User: The target is a Gp16 family phage-associated protein from Pseudomonadota.

Target sequence: MRRETALTPDQVRQQLRQRGKTLTKWAAEHGYDRKAVYRVMSGTDKAYYGNAHKIAVELGLKLAEEEPSTPASTGNTQRQAAA

Starting minibinder: PSRMAVRRIMRKVRELIRLLEEDEDLKQSEFESKLNKVFAEINAVVAGSERFEDRAYDLSEEAFELIHAGFPENRKKIVRVLRRVLRLLEEVLQ

Predicted complex (target, then binder):
Amino acid sequence: MRRETALTPDQVRQQLRQRGKTLTKWAAEHGYDRKAVYRVMSGTDKAYYGNAHKIAVELGLKLAEEEPSTPASTGNTQRQAAA
Amino acid sequence: PSRMAVRRIMRKVRELIRLLEEDEDLKQSEFESKLNKVFAEINAVVAGSERFEDRAYDLSEEAFELIHAGFPENRKKIVRVLRRVLRLLEEVLQ
């Protein structure tokens, strides 16, 4: 289920729809401001760093980066598919 | 945002309203696809606006919730949401 390639925004919307969730609900469940989530989804925030990058990874729009010294931050099985 | 771009989006919203009111054979998936594209354009125009951003997001989610709750029977309610989208876009032109 979890891919080695990033999802497109359309694929993210499809996954949320299958689970019956709006982006507003997704943002609330993950502790994010929904404006930040919407801006990442639209591409107006490129999500290079910080919370925007974390949002993009958790939505599945970007792959988690492998960090050489921080085992707890890798997102392979860290969570499921909840990407 | 460009006034021409906003007016173009408004024309697309008016066309969606006409489809809901006049095309009894309109398929839900076809309408959803068109609506997704229109809201993507709206969201790009309002991104970062304290006055409009949240209103646009609320309207888009309200419209899709109505579609998923029952597309054929909620057509009039969806039209009312789209008219509120037009009002928001008119305010953006101010």

All structures and changes in binding discussed here are predictions, not measurements.

The binder's E53, on helix 3, rests against target K35 and forms a salt bridge with R39. What does E53Y do?

Reply: It brings a large predicted loss, and the variant has no reliably modelled pose. Tyrosine is bulky and neutral, so it probably cannot replace an acid beside two basic target residues. The starting design remains the incumbent, the best so far.

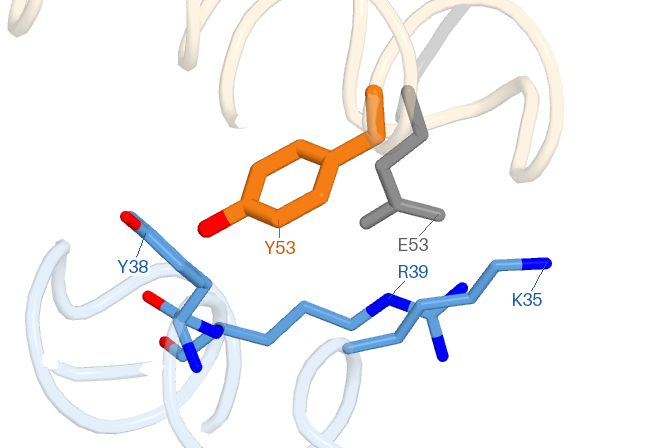
E53Y is laid onto the earlier pose, with the old side chain gray, the new one orange, and target K35, Y38 and R39 blue. The close-ups each come from a single predicted structure, whose polar contacts are dashed; the text counts only contacts that most of the models share.

User: On the same helix, D54 pairs with target R34 and K35 and has a backbone hydrogen bond with R34. Binder E61 packs against target T22 and Y38 and hydrogen-bonds to T24 and Y38. How does D54Y+E61W fare?

Reply: It is far inferior by the score, with no dependable placement on the target. Trading two acids for large aromatics likely dismantles a polar network, though the damage cannot be assigned to either substitution alone.

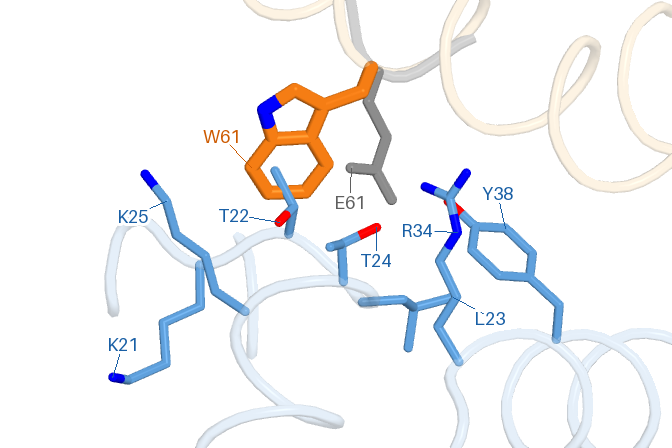
E61W is overlaid on the earlier pose near target T22, T24, R34 and Y38.

User: Binder Y57 lies against target R34, K35 and Y38. What about Y57A?

Reply: The predicted loss is large, and the binding arrangement becomes uncertain. A methyl group presumably leaves empty the space that the ring fills between the target's tyrosine and its long basic side chains.

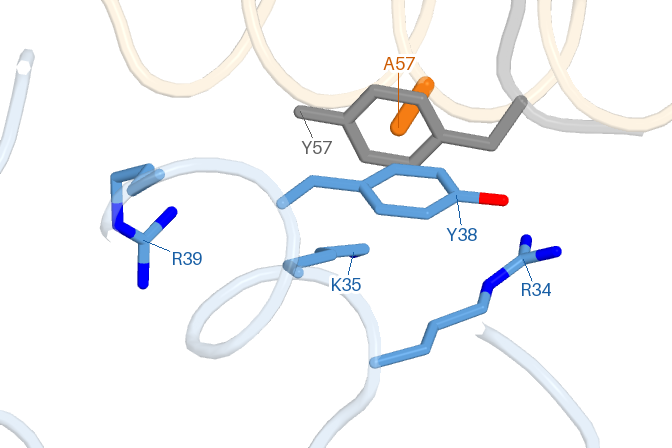
Y57A is shown with target R34, K35, Y38 and R39.

User: Binder E65, further along helix 3, only grazes target T22. What happens with E65N?

Reply: The variant is far inferior by the score and has no trustworthy pose. So faint a contact does not explain this. Losing negative charge near a basic surface could matter, as could asparagine's weaker preference for helices.

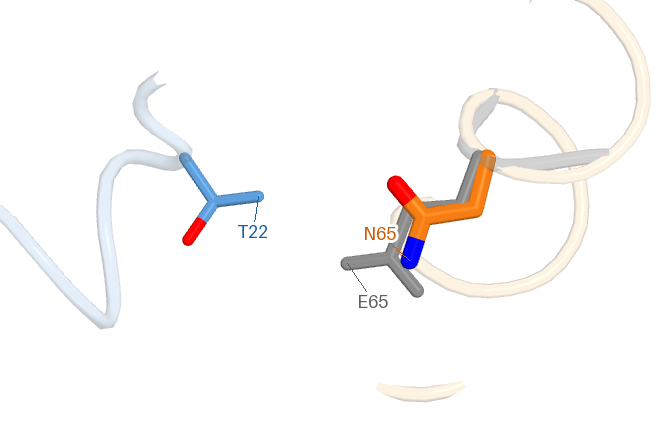
E65N is placed on the earlier pose beside target T22.

User: N43, on binder helix 2, brushes target Y38, while R87, on helix 4, makes no lasting contact. How does N43E+R87A compare?

Reply: It gives a predicted loss, so the starting design stays. The pose is too uncertain to read new contacts, and the sparse original ones do not reveal which substitution is responsible.

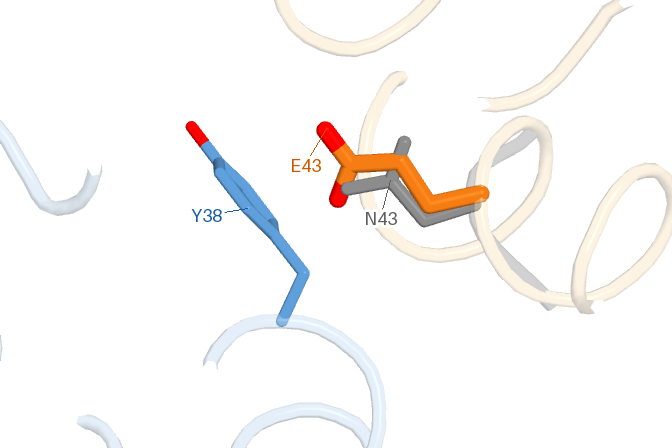
N43E is superimposed on the earlier pose next to target Y38.

User: Back at binder E53, with its contacts to target K35 and R39, what does E53K do?

Reply: A large predicted loss follows, and no clear pose emerges. Lysine would put a positive charge beside two others. Since neutral tyrosine also fares poorly, the missing acid may matter apart from any repulsion.

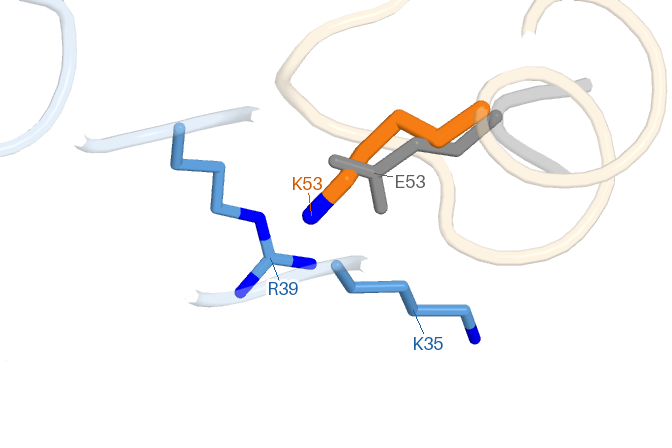
E53K is laid onto the earlier pose with target K35 and R39.

User: On binder helix 3, F64 has no persistent target contact and H68 leans on target R17. What comes of F64D+H68W?

Reply: This variant is superior by the score and becomes the incumbent. W68 spreads across target R17, G20, K21 and T22, while D64 finds no steady partner. Binder E32 also gains packing against target R17, and binder E65 against T22. Broader coverage of the target loop may help, as may an acid replacing an unengaged phenylalanine, but the two effects cannot be separated.

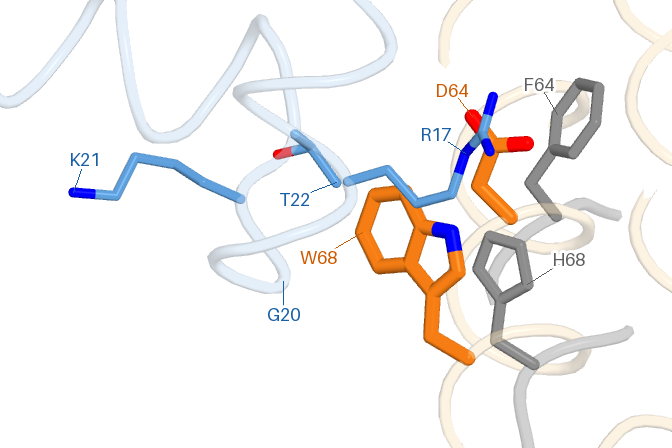
F64D+H68W is shown with target R17, G20, K21 and T22.

User: Binder E32, on helix 2, packs and forms a salt bridge with target R17, and binder E53 still meets K35 and R39. What about E32R+E53L?

Reply: It is inferior to the incumbent by the score. R32 sits near the like-charged target R17, and L53 touches K35 without bridging to R39. The pose shifts, costing binder D54 its bridge to K35 and binder W68 its packing on K21 and T22. Removing two complementary charges is the likely cause, in unknown shares.

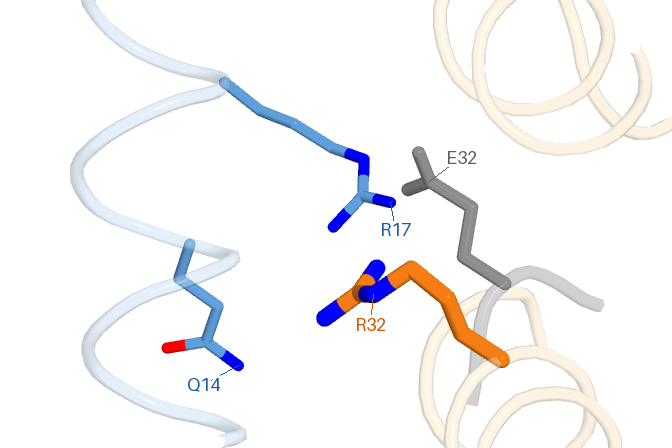
E32R appears beside target Q14 and R17.

User: Binder N36, on helix 2, sits against target R13. How does N36M do?

Reply: The result is a predicted loss. Methionine lies against target M41 and S42 instead. Binder E61 gains a salt bridge to target R34 but loses its T22 packing and its hydrogen bond to the T24 backbone, and binder E32 stops packing on R17. The longer, nonpolar side chain seems to favor another patch at the expense of existing contacts.

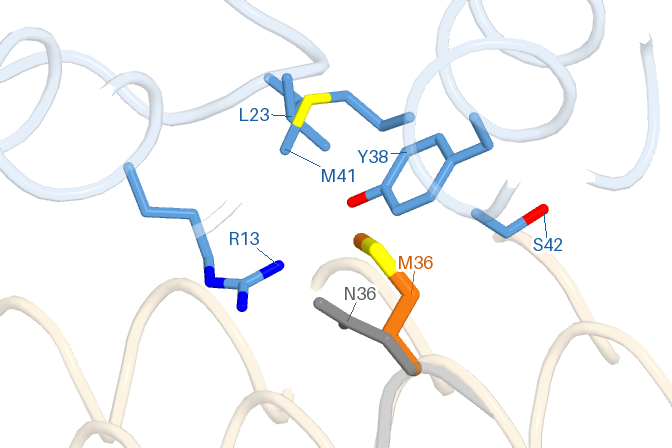
N36M is shown with the old binder laid onto the new pose, near target R13, M41 and S42.

User: Binder E61 engages target T22, T24 and Y38. What does E61H do by itself?

Reply: It is far inferior by the score, and the complex cannot be modelled with confidence. A mostly neutral ring probably cannot reproduce the way a carboxylate accepts hydrogen bonds here, which also fits the variant containing E61W.

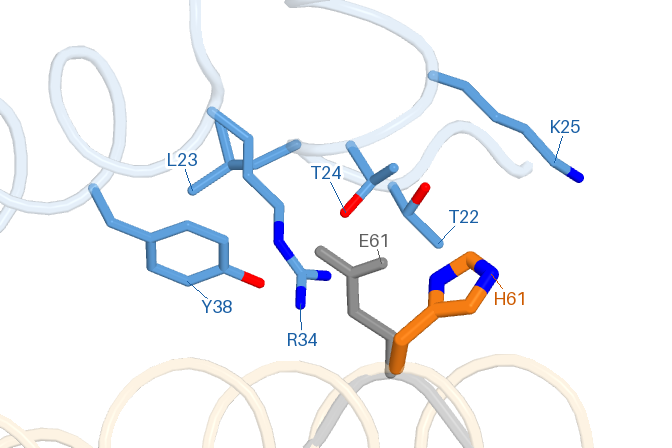
E61H is overlaid on the earlier pose among target T22, T24, R34 and Y38.

User: A44, on binder helix 2, has no stable contact with the target. What about A44Y?

Reply: That yields a predicted gain and is carried forward. Y44 packs against T44 in a target loop. The ring apparently spans a gap that alanine is too short to cross, extending the interface.

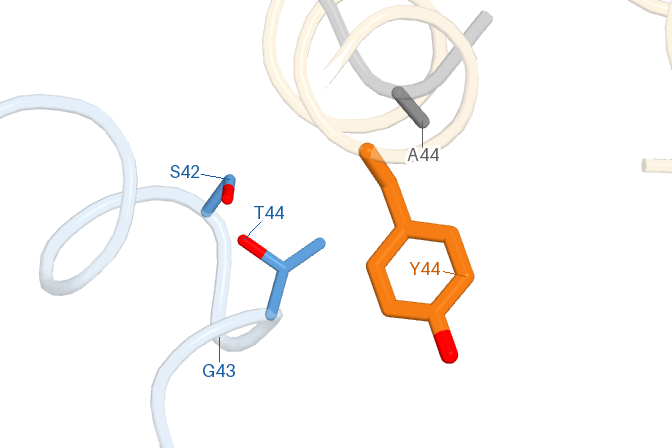
A44Y is shown with target S42, G43 and T44.

User: What if binder E61, still contacting target T22, T24 and Y38, is shortened by E61D?

Reply: The two designs are about level by the score, and the incumbent keeps E61. Aspartate retains the T22 packing and hydrogen bonds to T24 and Y38. It gives up the Y38 packing and the T24 backbone bond but adds a salt bridge to target R34. Binder N36 gains hydrogen bonds to target D10 and R17, while binder Y57 trades R34 packing for a backbone hydrogen bond with Y38. The carboxylate seems to matter more than its reach.

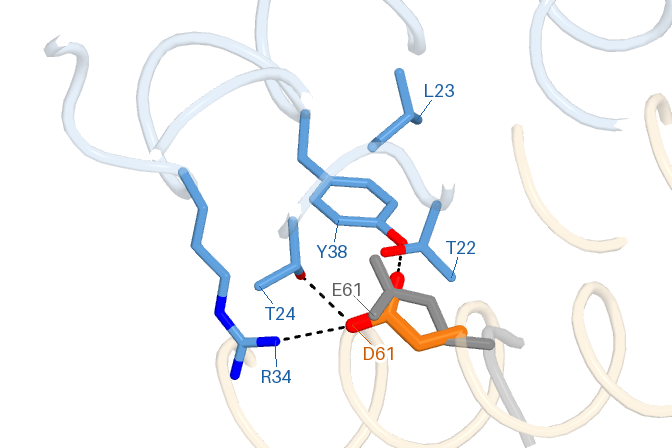
E61D appears among target T22, T24, R34 and Y38.

User: Binder N36 still rests on target R13. How does N36Y compare?

Reply: It produces a large predicted loss. Y36 also touches R13, but packing disappears between binder E32 and target R17, and between binder Y44 and target T44. As with methionine, extra bulk here may keep helix 2 from seating properly.

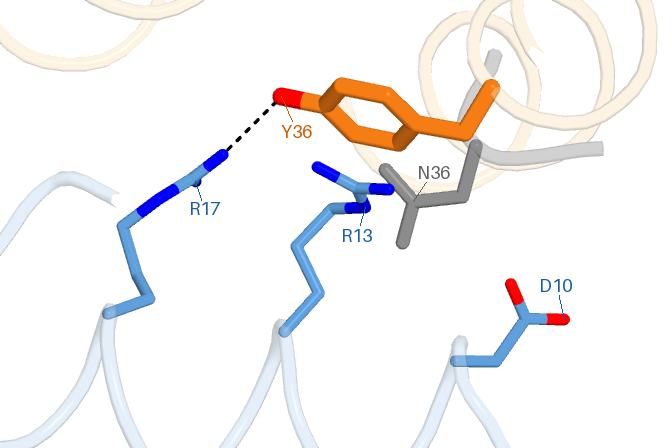
N36Y is shown with target D10, R13 and R17.

User: In the incumbent, binder D64 now forms a salt bridge with target R13, the residue that binder N36 touches. What does N36Q+D64R do?

Reply: By the score it is far inferior, and it lacks a credible pose. Arginine would plausibly repel R13, but glutamine also lengthens a position that seems sensitive to size, so either could contribute.

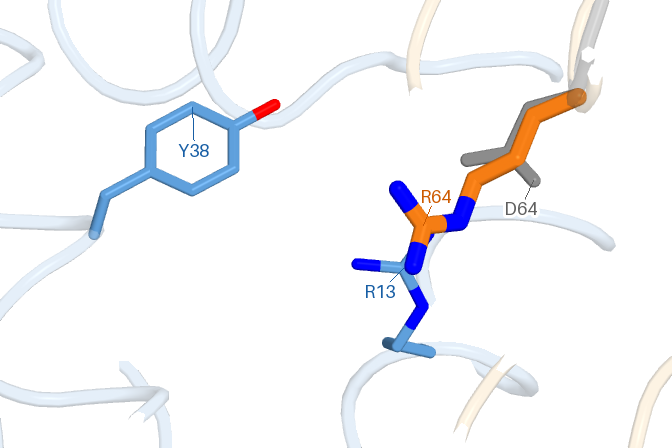
D64R is placed on the earlier pose near target R13 and Y38.

User: On binder helix 2, K37 makes glancing contact with target D10, as N43 does with target Y38 and S42. What about K37S+N43M?

Reply: The pair gives a predicted loss. M43 packs against Y38, and S37 has no regular partner. Binder Y44 and A47 both leave target T44, and binder E53 loses its K35 packing. Those losses may outweigh the new contact, though neither substitution is tested alone.

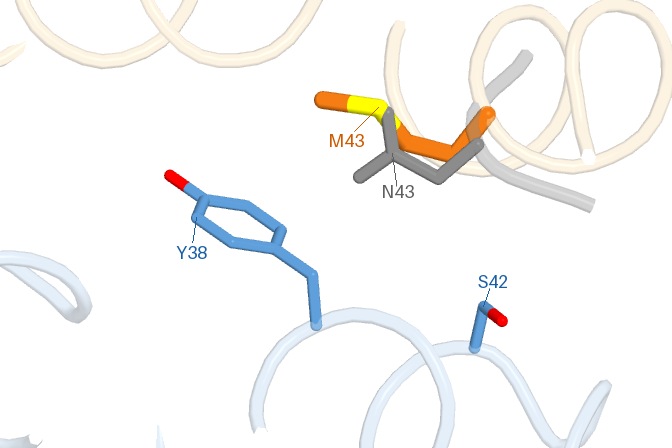
N43M appears beside target Y38 and S42.

User: Binder W68 covers target R17, G20, K21 and T22, while V79, on helix 4, has no sustained contact. How does W68I+V79A fare?

Reply: It is superior by the score and becomes the incumbent. I68 keeps R17, G20 and K21, and A79 stays unengaged. Binder S29 gains a backbone hydrogen bond with target Q14, binder E32 packs against Q14, and binder S33 hydrogen-bonds to target D10. Binder E61 loses its bonds to Y38 and the T24 backbone. A smaller residue at 68 may let helix 2 settle closer, but V79A could also contribute by altering the binder's own packing.

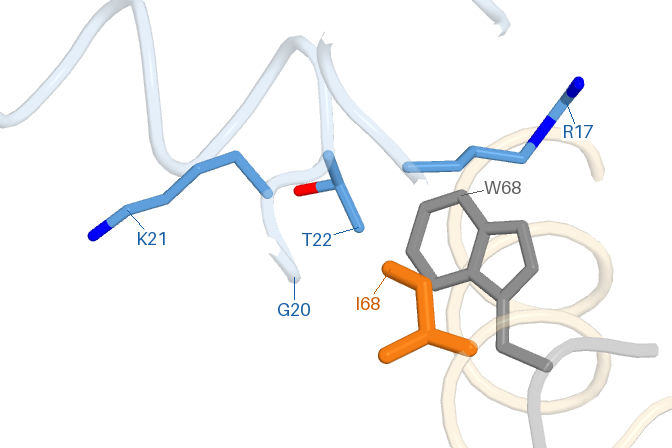
W68I is shown with target R17, G20, K21 and T22.

User: Binder Y57 now lies against target K35 and Y38. What does removing its hydroxyl with Y57F do?

Reply: It leads to a predicted loss. F57 contacts target L23, R34 and Y38. Binder N43 gains a hydrogen bond to Y38, and binder E61 bridges to target R13 and bonds to the L23 backbone, but the contacts just gained by S29, E32 and S33 vanish. Taken with Y57A, this suggests that both ring and hydroxyl help position the binder.

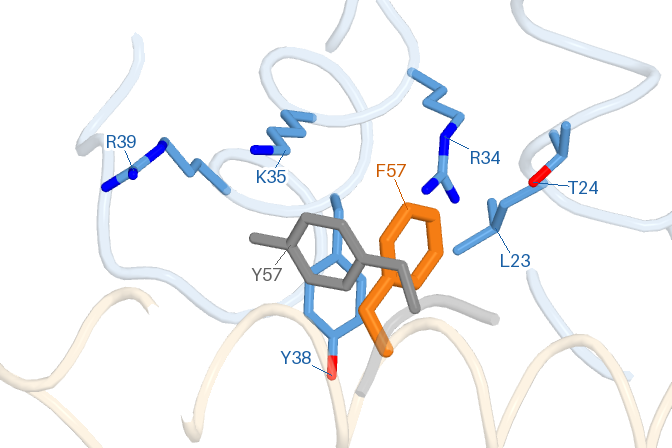
Y57F appears among target L23, R34, K35 and Y38.

User: Binder S33 hydrogen-bonds to target D10. Binder D64 bridges to target R13 and R17 and packs against R17 and T22. What about S33D+D64F?

Reply: The variant is far inferior by the score, with no reliable pose. D33 would face another acid, and F64 cannot form salt bridges. Either change could account for the result.

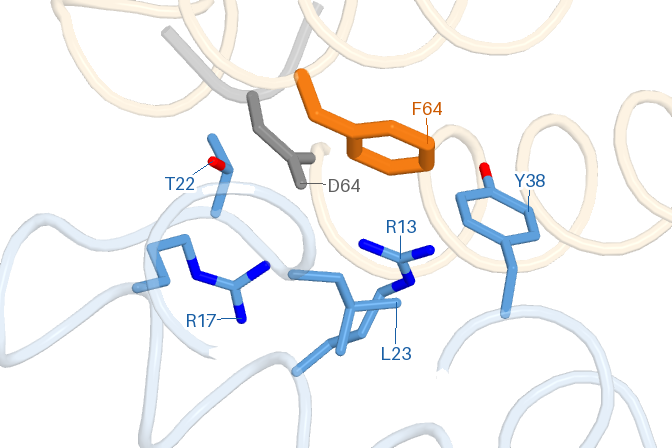
D64F is shown with target R13, R17, T22 and Y38.

User: Which design is best overall, and what does this target want from a binder?

Reply: The best carries A44Y+F64D+H68I+V79A relative to the start. It is far superior to that design by the score, and its interface is confidently predicted.

Its sequence: PSRMAVRRIMRKVRELIRLLEEDEDLKQSEFESKLNKVFAEINYVVAGSERFEDRAYDLSEEADELIIAGFPENRKKIARVLRRVLRLLEEVLQ

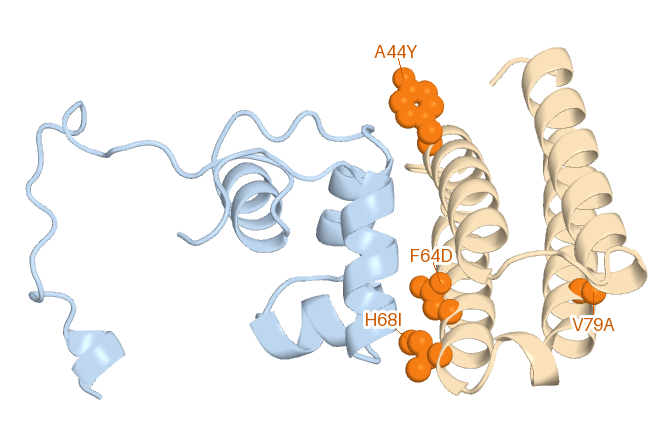
The final complex has the target in pale blue and the binder in pale orange, with side chains that differ from the start as orange spheres.

The predictions favor an acidic face on binder helix 3, matched to the target's arginines: E53 with R39, then D54, D58 and E61 with R34, and D64 with R13 and R17. Position 61 also hydrogen-bonds to target T24 and accepts either glutamate or aspartate. Among these acids, tyrosine is preferred at 57, against target K35 and Y38, and the best design uses a medium-sized hydrophobic residue at 68, against target R17, G20 and K21.

On binder helix 2, the favored arrangement has an acid at 32 for target R17, compact polar residues at 33 and 36 to hydrogen-bond with target D10, and a tyrosine at 44 that reaches target G43 and T44. The predictions argue against enlarging N36, trimming Y57, or replacing the binder's interface acids with basic or aromatic residues, and they favor keeping even the lightly engaged E65.